User: The target is an AbiEi antitoxin C-terminal domain-containing protein from the Microgenomates group, with this sequence: MESYSSTDIIKAFKEKNISLFSLLDFGRLFNIGNQNTLYKKIQRLEKKGIVKKLIKGKYLFILNRVNDFSIGNFLFRPSYISLESALSFYGIITGFPYKITSLTTKKSREFMIGQKEYTYSHIDQDLFWGYEKKEDFLLAEKEKALLDLLYFQTKGLRSLDWDELDLKEIDKKKLIYYGKKFNSSKMLKILQELNYDY

The starting design is an 88-residue minibinder: MSEKYRQGYEKAQRFARRFLADAEKYLDKFADQPEEERQAQVAEGRREFERIMRNKFRRKFADNPEARDYYRRRLEEEFGLDLSGDDQ

Co-folded model of the target and the binder:
Amino acid sequence: MESYSSTDIIKAFKEKNISLFSLLDFGRLFNIGNQNTLYKKIQRLEKKGIVKKLIKGKYLFILNRVNDFSIGNFLFRPSYISLESALSFYGIITGFPYKITSLTTKKSREFMIGQKEYTYSHIDQDLFWGYEKKEDFLLAEKEKALLDLLYFQTKGLRSLDWDELDLKEIDKKKLIYYGKKFNSSKMLKILQELNYDY
Amino acid sequence: MSEKYRQGYEKAQRFARRFLADAEKYLDKFADQPEEERQAQVAEGRREFERIMRNKFRRKFADNPEARDYYRRRLEEEFGLDLSGDDQ
């Protein structure tokens, strides 16, 4: 009967560059089928400070580097990073990075984990596009992230201070092209009034 | 000085106000957390904000280092920032 030591588990996670994993993934990786054995093994690793529980059934391996966007996209799917978090990543806005903002086709929800807030705002399936895979998370393209925020603003769900935006690297043609797909005359009027002179 | 540099400076002021407002929201929301961890998080956020601002100043004032130093110092004095270092 095979048994993996804590050292063996650390080695495997480092070799495979695993930072985020589910309880099921852990069981598959180390051939643990018994539920009770699986929970006890995870509890030992938590006590040793090797892993950290993020939410039920989802864990962080402490010794590998992980960014907040990877955590955000892992915690709840389908989702992609957008809105203020994506805009800040691109330098379009700035802010204190305690809030990780995502969109989902499922019901809106949020998680508070440590000193970070992970939010998931509902968006219709026909607007769930315009993101790219970065390493291990999905991130809205800069034009789509701005349009996502504008869309929420037109619905009264978010506020946006146009004076706080750095639009220098926004592709205006792409912004308008994507914007038409929202089928919102209010958004198109706002886009026509944008000032790119900076 | 040039109107374009003044407008760039005014945008930098708005960025700094947003950062500080968000930092205040963080401190309020996590007021029950250990002070040492909160201070560490604020310090990390400030370093990242300052790095972003240094890069924006470098690009915006690439053709006028004197104007860059002038407006940088004004921003530093107004908001208590350190924008004089280079990214490594």
């Amino acid at each position: 009967m095979e048994s993996y030591s804590s050292t063996d588990i650390i080695k495997a996670f480092k070799e495979k560059n695993i930072s985020l994993f589910s309880l099921l993934d852990f069981g598959r990786l180390f051939n643990i089928g018994n539920q009770n054995t699986l929970y006890k093994k995870i509890q030992r690793l938590e006590k040793k400070g090797i892993v950290k529980k993020l939410i039920k059934g989802k864990y962080l391996f402490i010794l590998n580097r992980v960014n907040d966007f990877s955590i955000g996209n892992f915690l709840f799917r389908p989702s992609y990073i957008s809105l203020e978090s994506a805009l800040s990543f691109y330098g379009i806005i700035t802010g204190f990075p305690y809030k990780i903002t995502s969109l989902t086709t499922k019901k809106s929800r949020e998680f508070m984990i440590g000193q970070k807030e992970y939010t998931y705002s509902h968006i219709d399936q026909d607007l769930f596009w315009g993101y790219e895979k970065k390493e291990d998370f999905l991130l809205a393209e800069k034009e789509k992230a701005l349009l996502d925020l504008l869309y929420f603003q037109t619905k009264g769900l978010r506020s946006l201070d146009w004076d706080e935006l750095d639009l220098k690297e926004i592709d205006k043609k792409k912004l308008i092209y994507y914007g038409k797909k929202f089928n919102s005359s209010k958004m198109l009027k706002i886009l026509q009034e944008l000032n790119y002179d900076y | 000085m040039s109107e374009k540099y003044r407008q760039g400076y005014e945008k930098a002021q708005r960025f700094a106000r947003r950062f500080l407002a968000d930092a205040e929201k963080y401190l309020d929301k996590f007021a029950d957390q250990p002070e040492e961890e909160r201070q560490a998080q604020v310090a990390e956020g400030r370093r990242e904000f300052e790095r972003i601002m240094r890069n924006k100043f470098r690009r915006k004032f690439a053709d006028n280092p004197e104007a860059r130093d002038y407006y940088r110092r004004r921003l530093e004095e107004e908001f208590g920032l350190d924008l004089s270092g280079d990214d490594q």

Where does it sit?

Model: Binder helix 1 lies along a target loop containing T94, G95, F96 and Y98, and reaches target Q115. Helix 2 meets the same loop, and basic side chains from both helices face target E164 and D166. The structures and all effects on binding here are computed predictions, with no measurement behind them. Each round mutates the parent sequence, meaning the best design so far.

User: What happens with Y26T and V42I?

Model: Predicted affinity decreases sharply. Binder Y26, in helix 1, lies against target F96 and Y98 and hydrogen bonds to Q115, while V42 in helix 2 also touches F96. The variant cannot be placed reliably. Threonine probably lacks the reach of the tyrosine ring, though either mutation could be responsible.

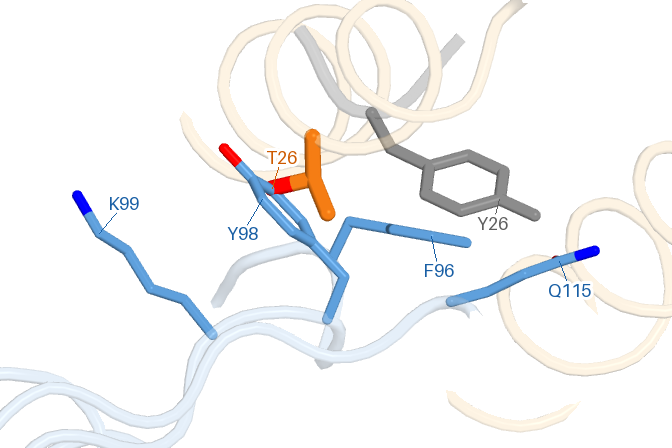
Y26T is overlaid on the parent pose near target F96, Y98 and Q115, with the old side chain gray, the new one orange and target residues blue. Dashes in these pictures mark polar contacts in a single prediction; the description keeps to bonds found in a majority of the models.

User: How about R14E and D22N, both in helix 1?

Model: They are predicted to impair binding severely. In the parent sequence, R14 hydrogen bonds to the backbone of target D163, and D22 to that of target F96. No dependable pose emerges afterward. A glutamate beside acidic D163 may be repelled.

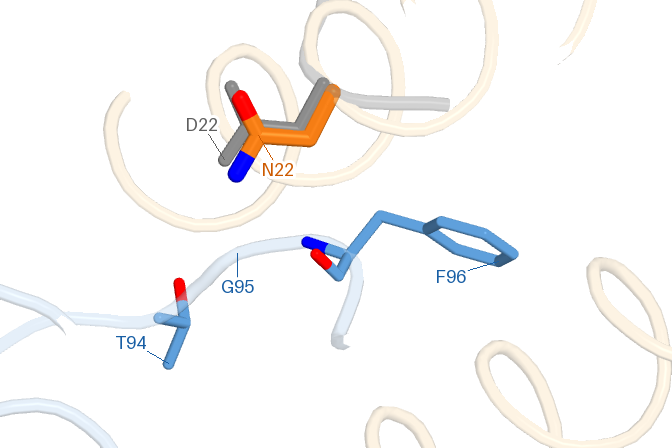
D22N is superimposed on the parent pose beside target T94, G95 and F96.

User: And D22N with F30M and V42L?

Model: Predicted affinity again decreases greatly, and the new contacts are uncertain. Binder F30 originally rests on target Y98, M112 and Q115, a surface that flexible methionine may cover less well. The other mutations both alter neighbors of target F96, so the cause is unresolved.

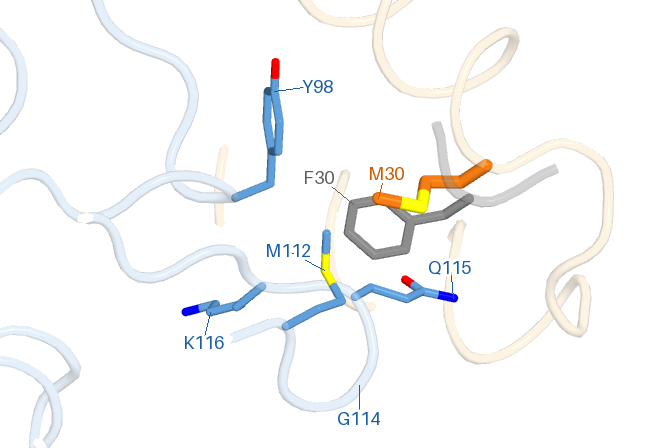
F30M appears with target Y98, M112, Q115 and K116.

User: What do R18K in helix 1 and K60Y in helix 2 do?

Model: Predicted affinity increases, and both enter the parent sequence. Binder K60 only grazes target Y198, whereas Y60 hydrogen bonds to target D166 and leans on K168. Binder K18 stays against target T94 and E164, without arginine's hydrogen bond and salt bridge. Binder F15 spreads onto target G91, I92 and I93 but loses its backbone bond to T94, and binder R14 leaves target D163. The added aromatic packing may outweigh those losses.

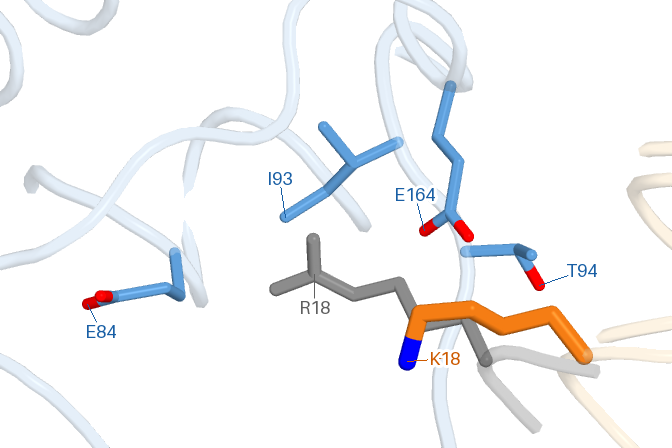
R18K is shown among target E84, I93, T94 and E164.

User: What about K29Y, Q33E and Y60K?

Model: Together they are predicted to impair binding greatly, leaving no reliable placement. Reverting binder position 60 removes the tyrosine that meets target D166 and K168. Binder K29 and the loop residue Q33 touch target Y98 and Q115 respectively in the parent, so both ends of the interface may suffer.

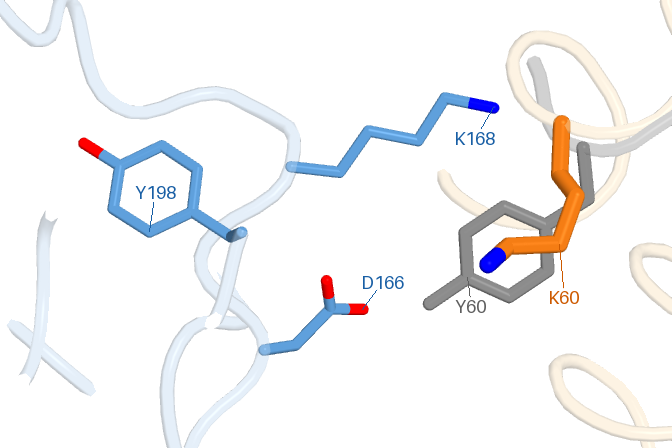
Y60K is drawn with target D166, K168 and Y198.

User: Suppose Y60K comes with E37R and E44I, all in helix 2?

Model: There is another large decrease in predicted affinity. In the parent, E37 just brushes target Q115, and E44 sits near the like charge of target D68. Removing that repulsion sounds helpful, yet the variant has no convincing pose. Losing Y60 is the common thread with the previous round, although neither isolates it.

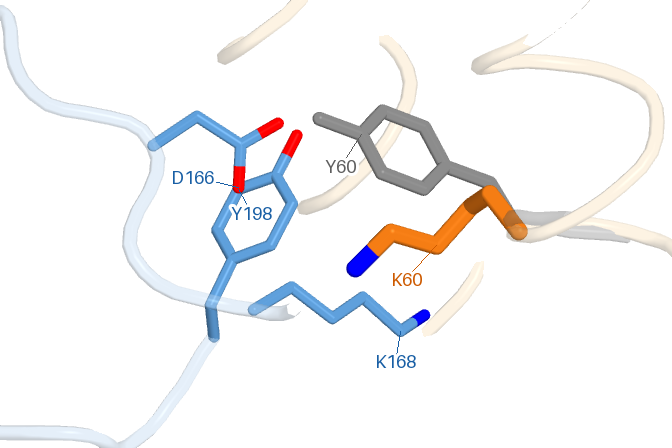
Y60K is laid over the parent pose near target D166, K168 and Y198.

User: How do F30Y and K56I fare?

Model: They are predicted to impair binding heavily, and the binder's position becomes uncertain. Binder K56, in helix 2, hydrogen bonds to the backbone of target G91 and forms a salt bridge with D166. Isoleucine's side chain can do neither. F30Y also adds a hydroxyl to a ring lying against target Y98 and Q115.

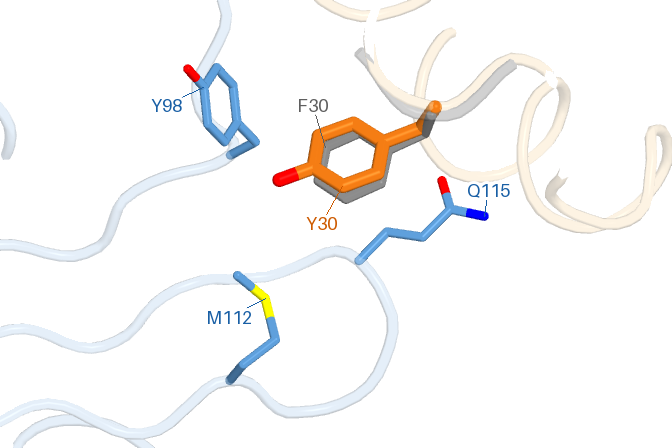
F30Y is overlaid on the parent pose with target Y98, M112 and Q115.

User: What follows from D22S and R59H?

Model: This pair is predicted to improve binding and is carried forward. Binder D22 by now only rests against target G95 and F96; S22 keeps that contact and hydrogen bonds to the F96 backbone. A small neutral hydroxyl may suit this spot better than a carboxylate. In helix 2, H59 still touches target E169 but gives up arginine's salt bridge. Binder K18 gains a salt bridge to target E164, while binder K11 loses its bond to the backbone of target L165.

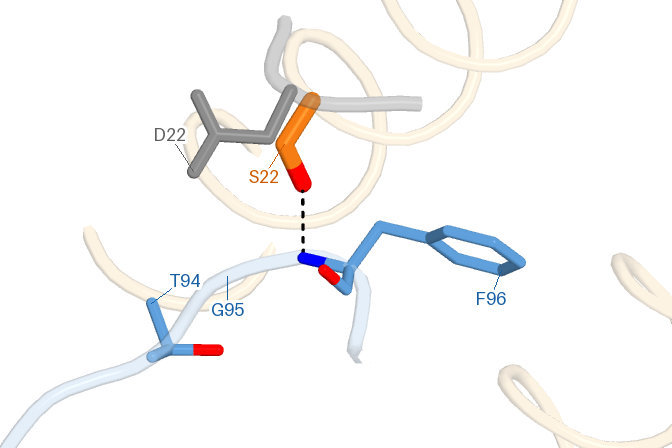
D22S is shown beside target T94, G95 and F96.

User: What about Q33L and K56Y?

Model: Predicted affinity decreases steeply, with no trustworthy pose. Tyrosine cannot supply the charge that binder K56 offers target D166, and its ring may fit poorly by target G91. Leucine at binder position 33 also takes a polar neighbor away from target Q115.

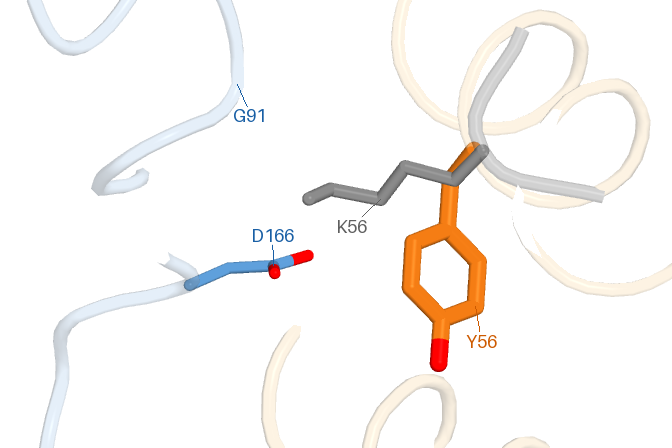
K56Y is superimposed on the parent pose by target G91 and D166.

User: And a smaller residue there, K56S, together with I52L?

Model: These too are predicted to impair binding severely. Binder I52 only skims target S88, F89 and G91, and the variant's contacts cannot be read with confidence. Serine is short and uncharged, so the shared problem at position 56 may be losing lysine's reach and charge.

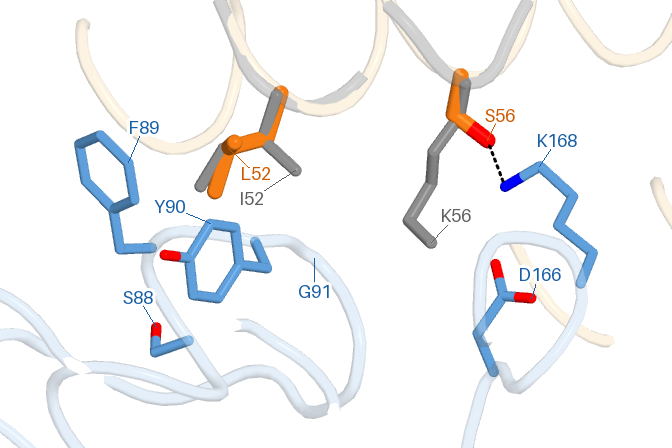
I52L and K56S appear with target S88, F89, G91 and D166.

User: What is the effect of A23M and R51L?

Model: Predicted affinity decreases by a wide margin, and the complex is poorly defined. Binder A23 sits against target F96, where methionine may be too bulky. Binder R51 hydrogen bonds to the backbone of target F89, which a leucine side chain cannot do.

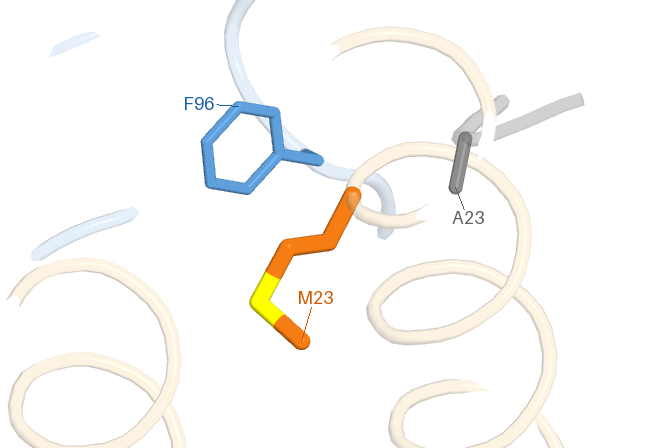
A23M is drawn next to target F96.

User: How about F19S, Y26Q and D28E along helix 1?

Model: They are predicted to impair binding greatly. Binder F19 rests on target F96, whereas S19 hardly reaches T94. Binder Q26 still meets target F96 and Y98 but loses tyrosine's packing and hydrogen bond with Q115. Binder F15 and S22 also shed contacts, and position 28 has no lasting contact either way. Removing both rings may leave F96 poorly covered.

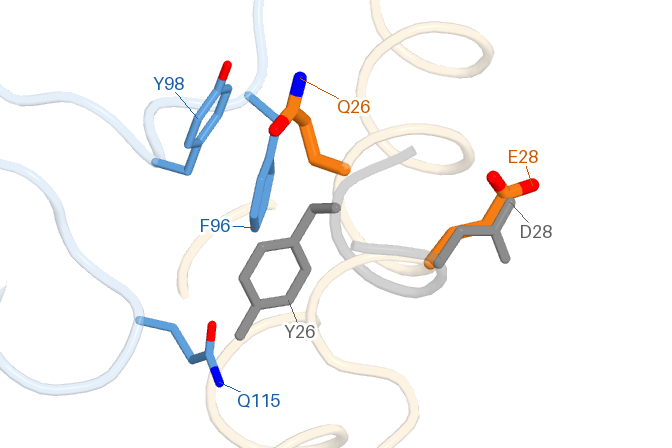
Y26Q and D28E are shown with target F96, Y98 and Q115.

User: What do Y26I and K56Y give?

Model: A large decrease in predicted affinity, without a credible pose. The parent's hydrogen bond from Y26 to target Q115 and salt bridge from K56 to target D166 both rely on groups the replacements lack, which plausibly contributes.

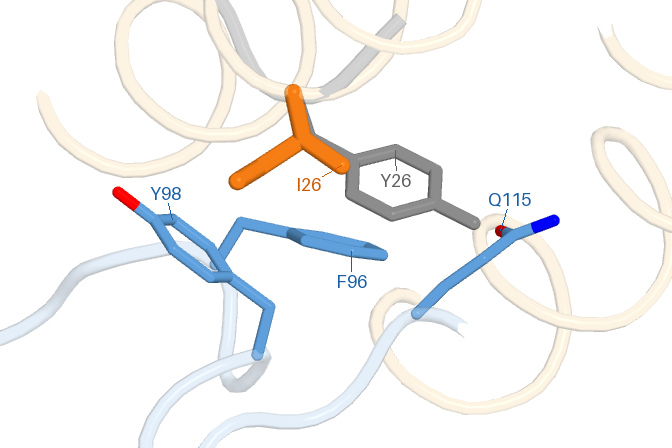
Y26I is laid over the parent pose near target F96, Y98 and Q115.

User: What about F19S with G45V and L75F?

Model: Predicted affinity increases, so all three join the parent sequence. Binder S19 trades the ring's contact with target F96 for packing on T94 and a hydrogen bond to its backbone. In helix 2, V45 presses against F96, which glycine scarcely reaches, perhaps compensating for the missing ring. Position 75, in helix 3, has no stable target contact before or after.

Binder K11 also gains a salt bridge to target D166, the binder K25 backbone bonds to target Y98, and binder F30 reaches target K116, while F15 and S22 lose some packing. F19S thus appears in both a loss and a gain, suggesting that the accompanying mutations matter.

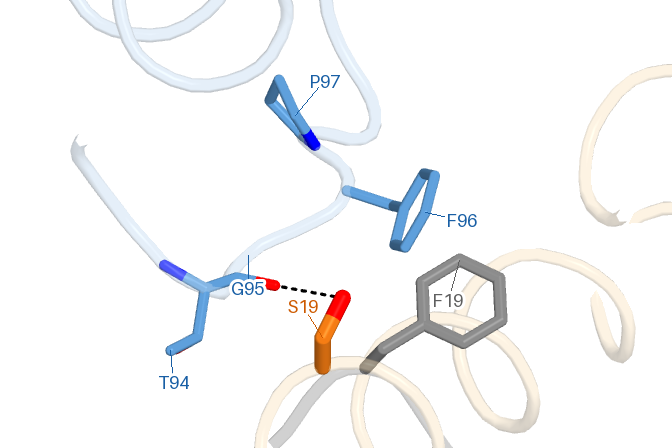
F19S appears beside target T94, G95, F96 and P97.

User: How do Q41N, R51D and I52F in helix 2 turn out?

Model: They are predicted to impair binding strongly, and no clear arrangement emerges. In the parent, Q41 hydrogen bonds to target K116, R51 bonds to the backbone of target F89, and I52 touches target G91. Asparagine may fall short, aspartate cannot donate arginine's hydrogen bond, and phenylalanine may crowd the loop.

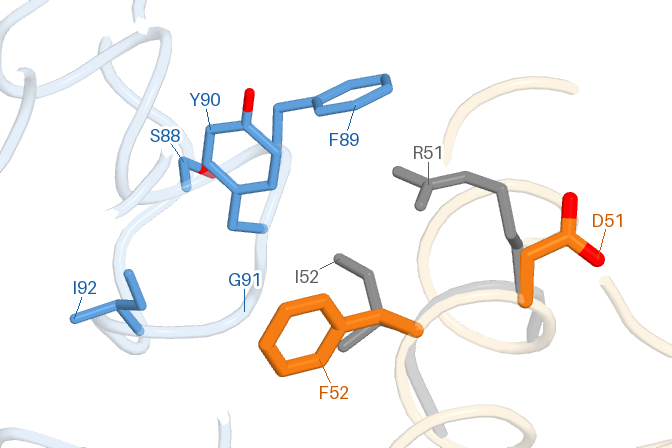
I52F and R51D are overlaid on the parent pose along target S88 through I92.

User: And S19F, Y26Q and F30L?

Model: Predicted affinity decreases sharply. Binder F19 returns to target F96 at the cost of serine's bond to T94. Binder Q26 keeps contact with target F96 and Y98, but L30 holds only target Q115 and loses K116. The backbone bond from binder K25 to target Y98 also disappears. Restoring one ring apparently cannot offset these changes.

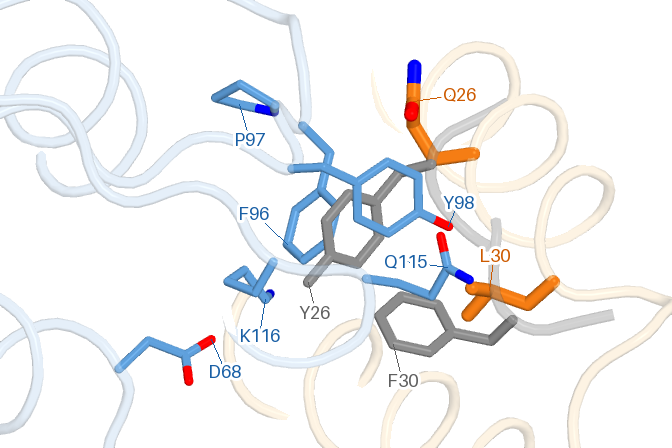
Y26Q and F30L are drawn with target F96, Y98, Q115 and K116.

User: What if F30L comes with Q33S?

Model: The pair is predicted to impair binding, though less drastically. Binder L30 again misses target K116, and the shorter S33 retains only a glancing contact with target Q115. Binder S19 loses its packing on target T94, and binder K25 its bond to target Y98.

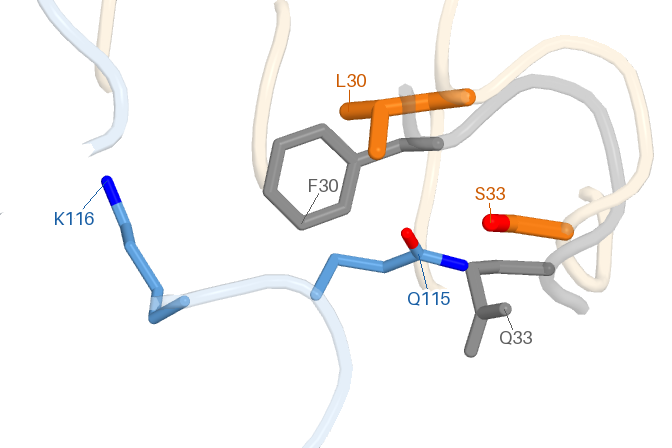
F30L and Q33S are shown near target Q115 and K116.

User: And F30L with R46K?

Model: Predicted affinity decreases. Binder position 46 has no consistent target contact with either residue, making F30L the likelier cause. Leucine keeps target Q115 but loses K116, and the hydrogen bonds from binder S19 and K25 vanish. The phenylalanine ring may help seat helix 1 along the target loop.

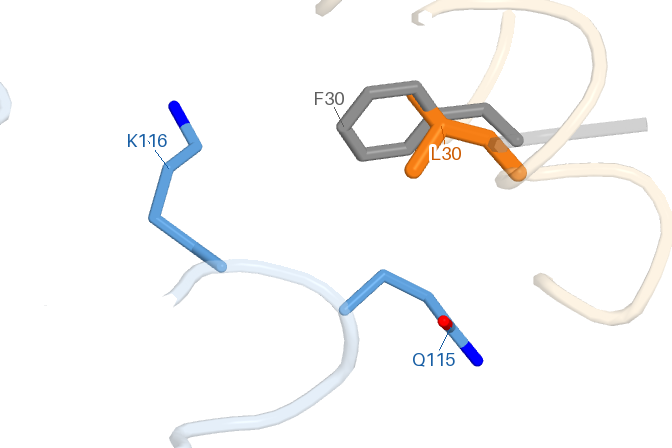
F30L appears beside target Q115 and K116.

User: Which design is best overall?

Model: The one carrying R18K, F19S, D22S, G45V, R59H, K60Y and L75F. Its predicted affinity is far above that of the start, and its interface is modelled with confidence.

Its sequence is: MSEKYRQGYEKAQRFARKSLASAEKYLDKFADQPEEERQAQVAEVRREFERIMRNKFRHYFADNPEARDYYRRRFEEEFGLDLSGDDQ

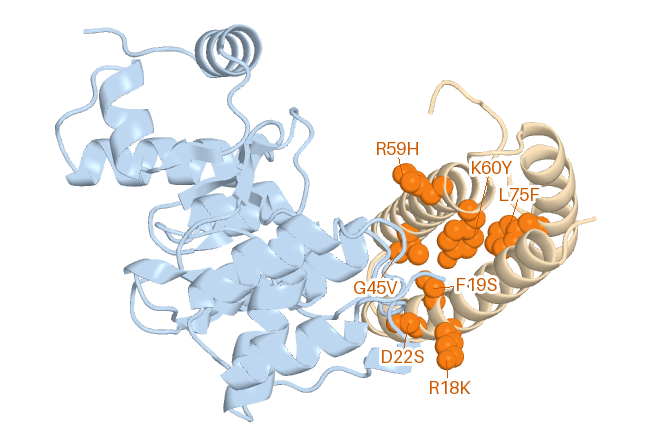
The final complex shows the target in pale blue and the binder in pale orange, with side chains that differ from the start as orange spheres.

User: What does this target want from a binder?

Model: The predictions favor hydrophobic cover for target F96, supplied by binder A23, Y26 and V45, and a ring at binder position 30 against target Q115 and K116. Binder F15 covers target G91, I93 and T94. Serines at binder positions 19 and 22 hydrogen bond to the target loop's backbone, although S19 is part of a gain only alongside V45 and F75.

Around target E164 and D166, they favor positive charges and hydrogen bond donors: binder K11, K18, K56 and Y60. Long polar side chains at binder Q41 and R51 reach target K116 and the F89 backbone, respectively.

They disfavor giving up the rings at binder positions 26, 30 and 60, replacing K56 or R51, and possibly enlarging A23. Since every round combines mutations, these preferences for individual positions remain inferences.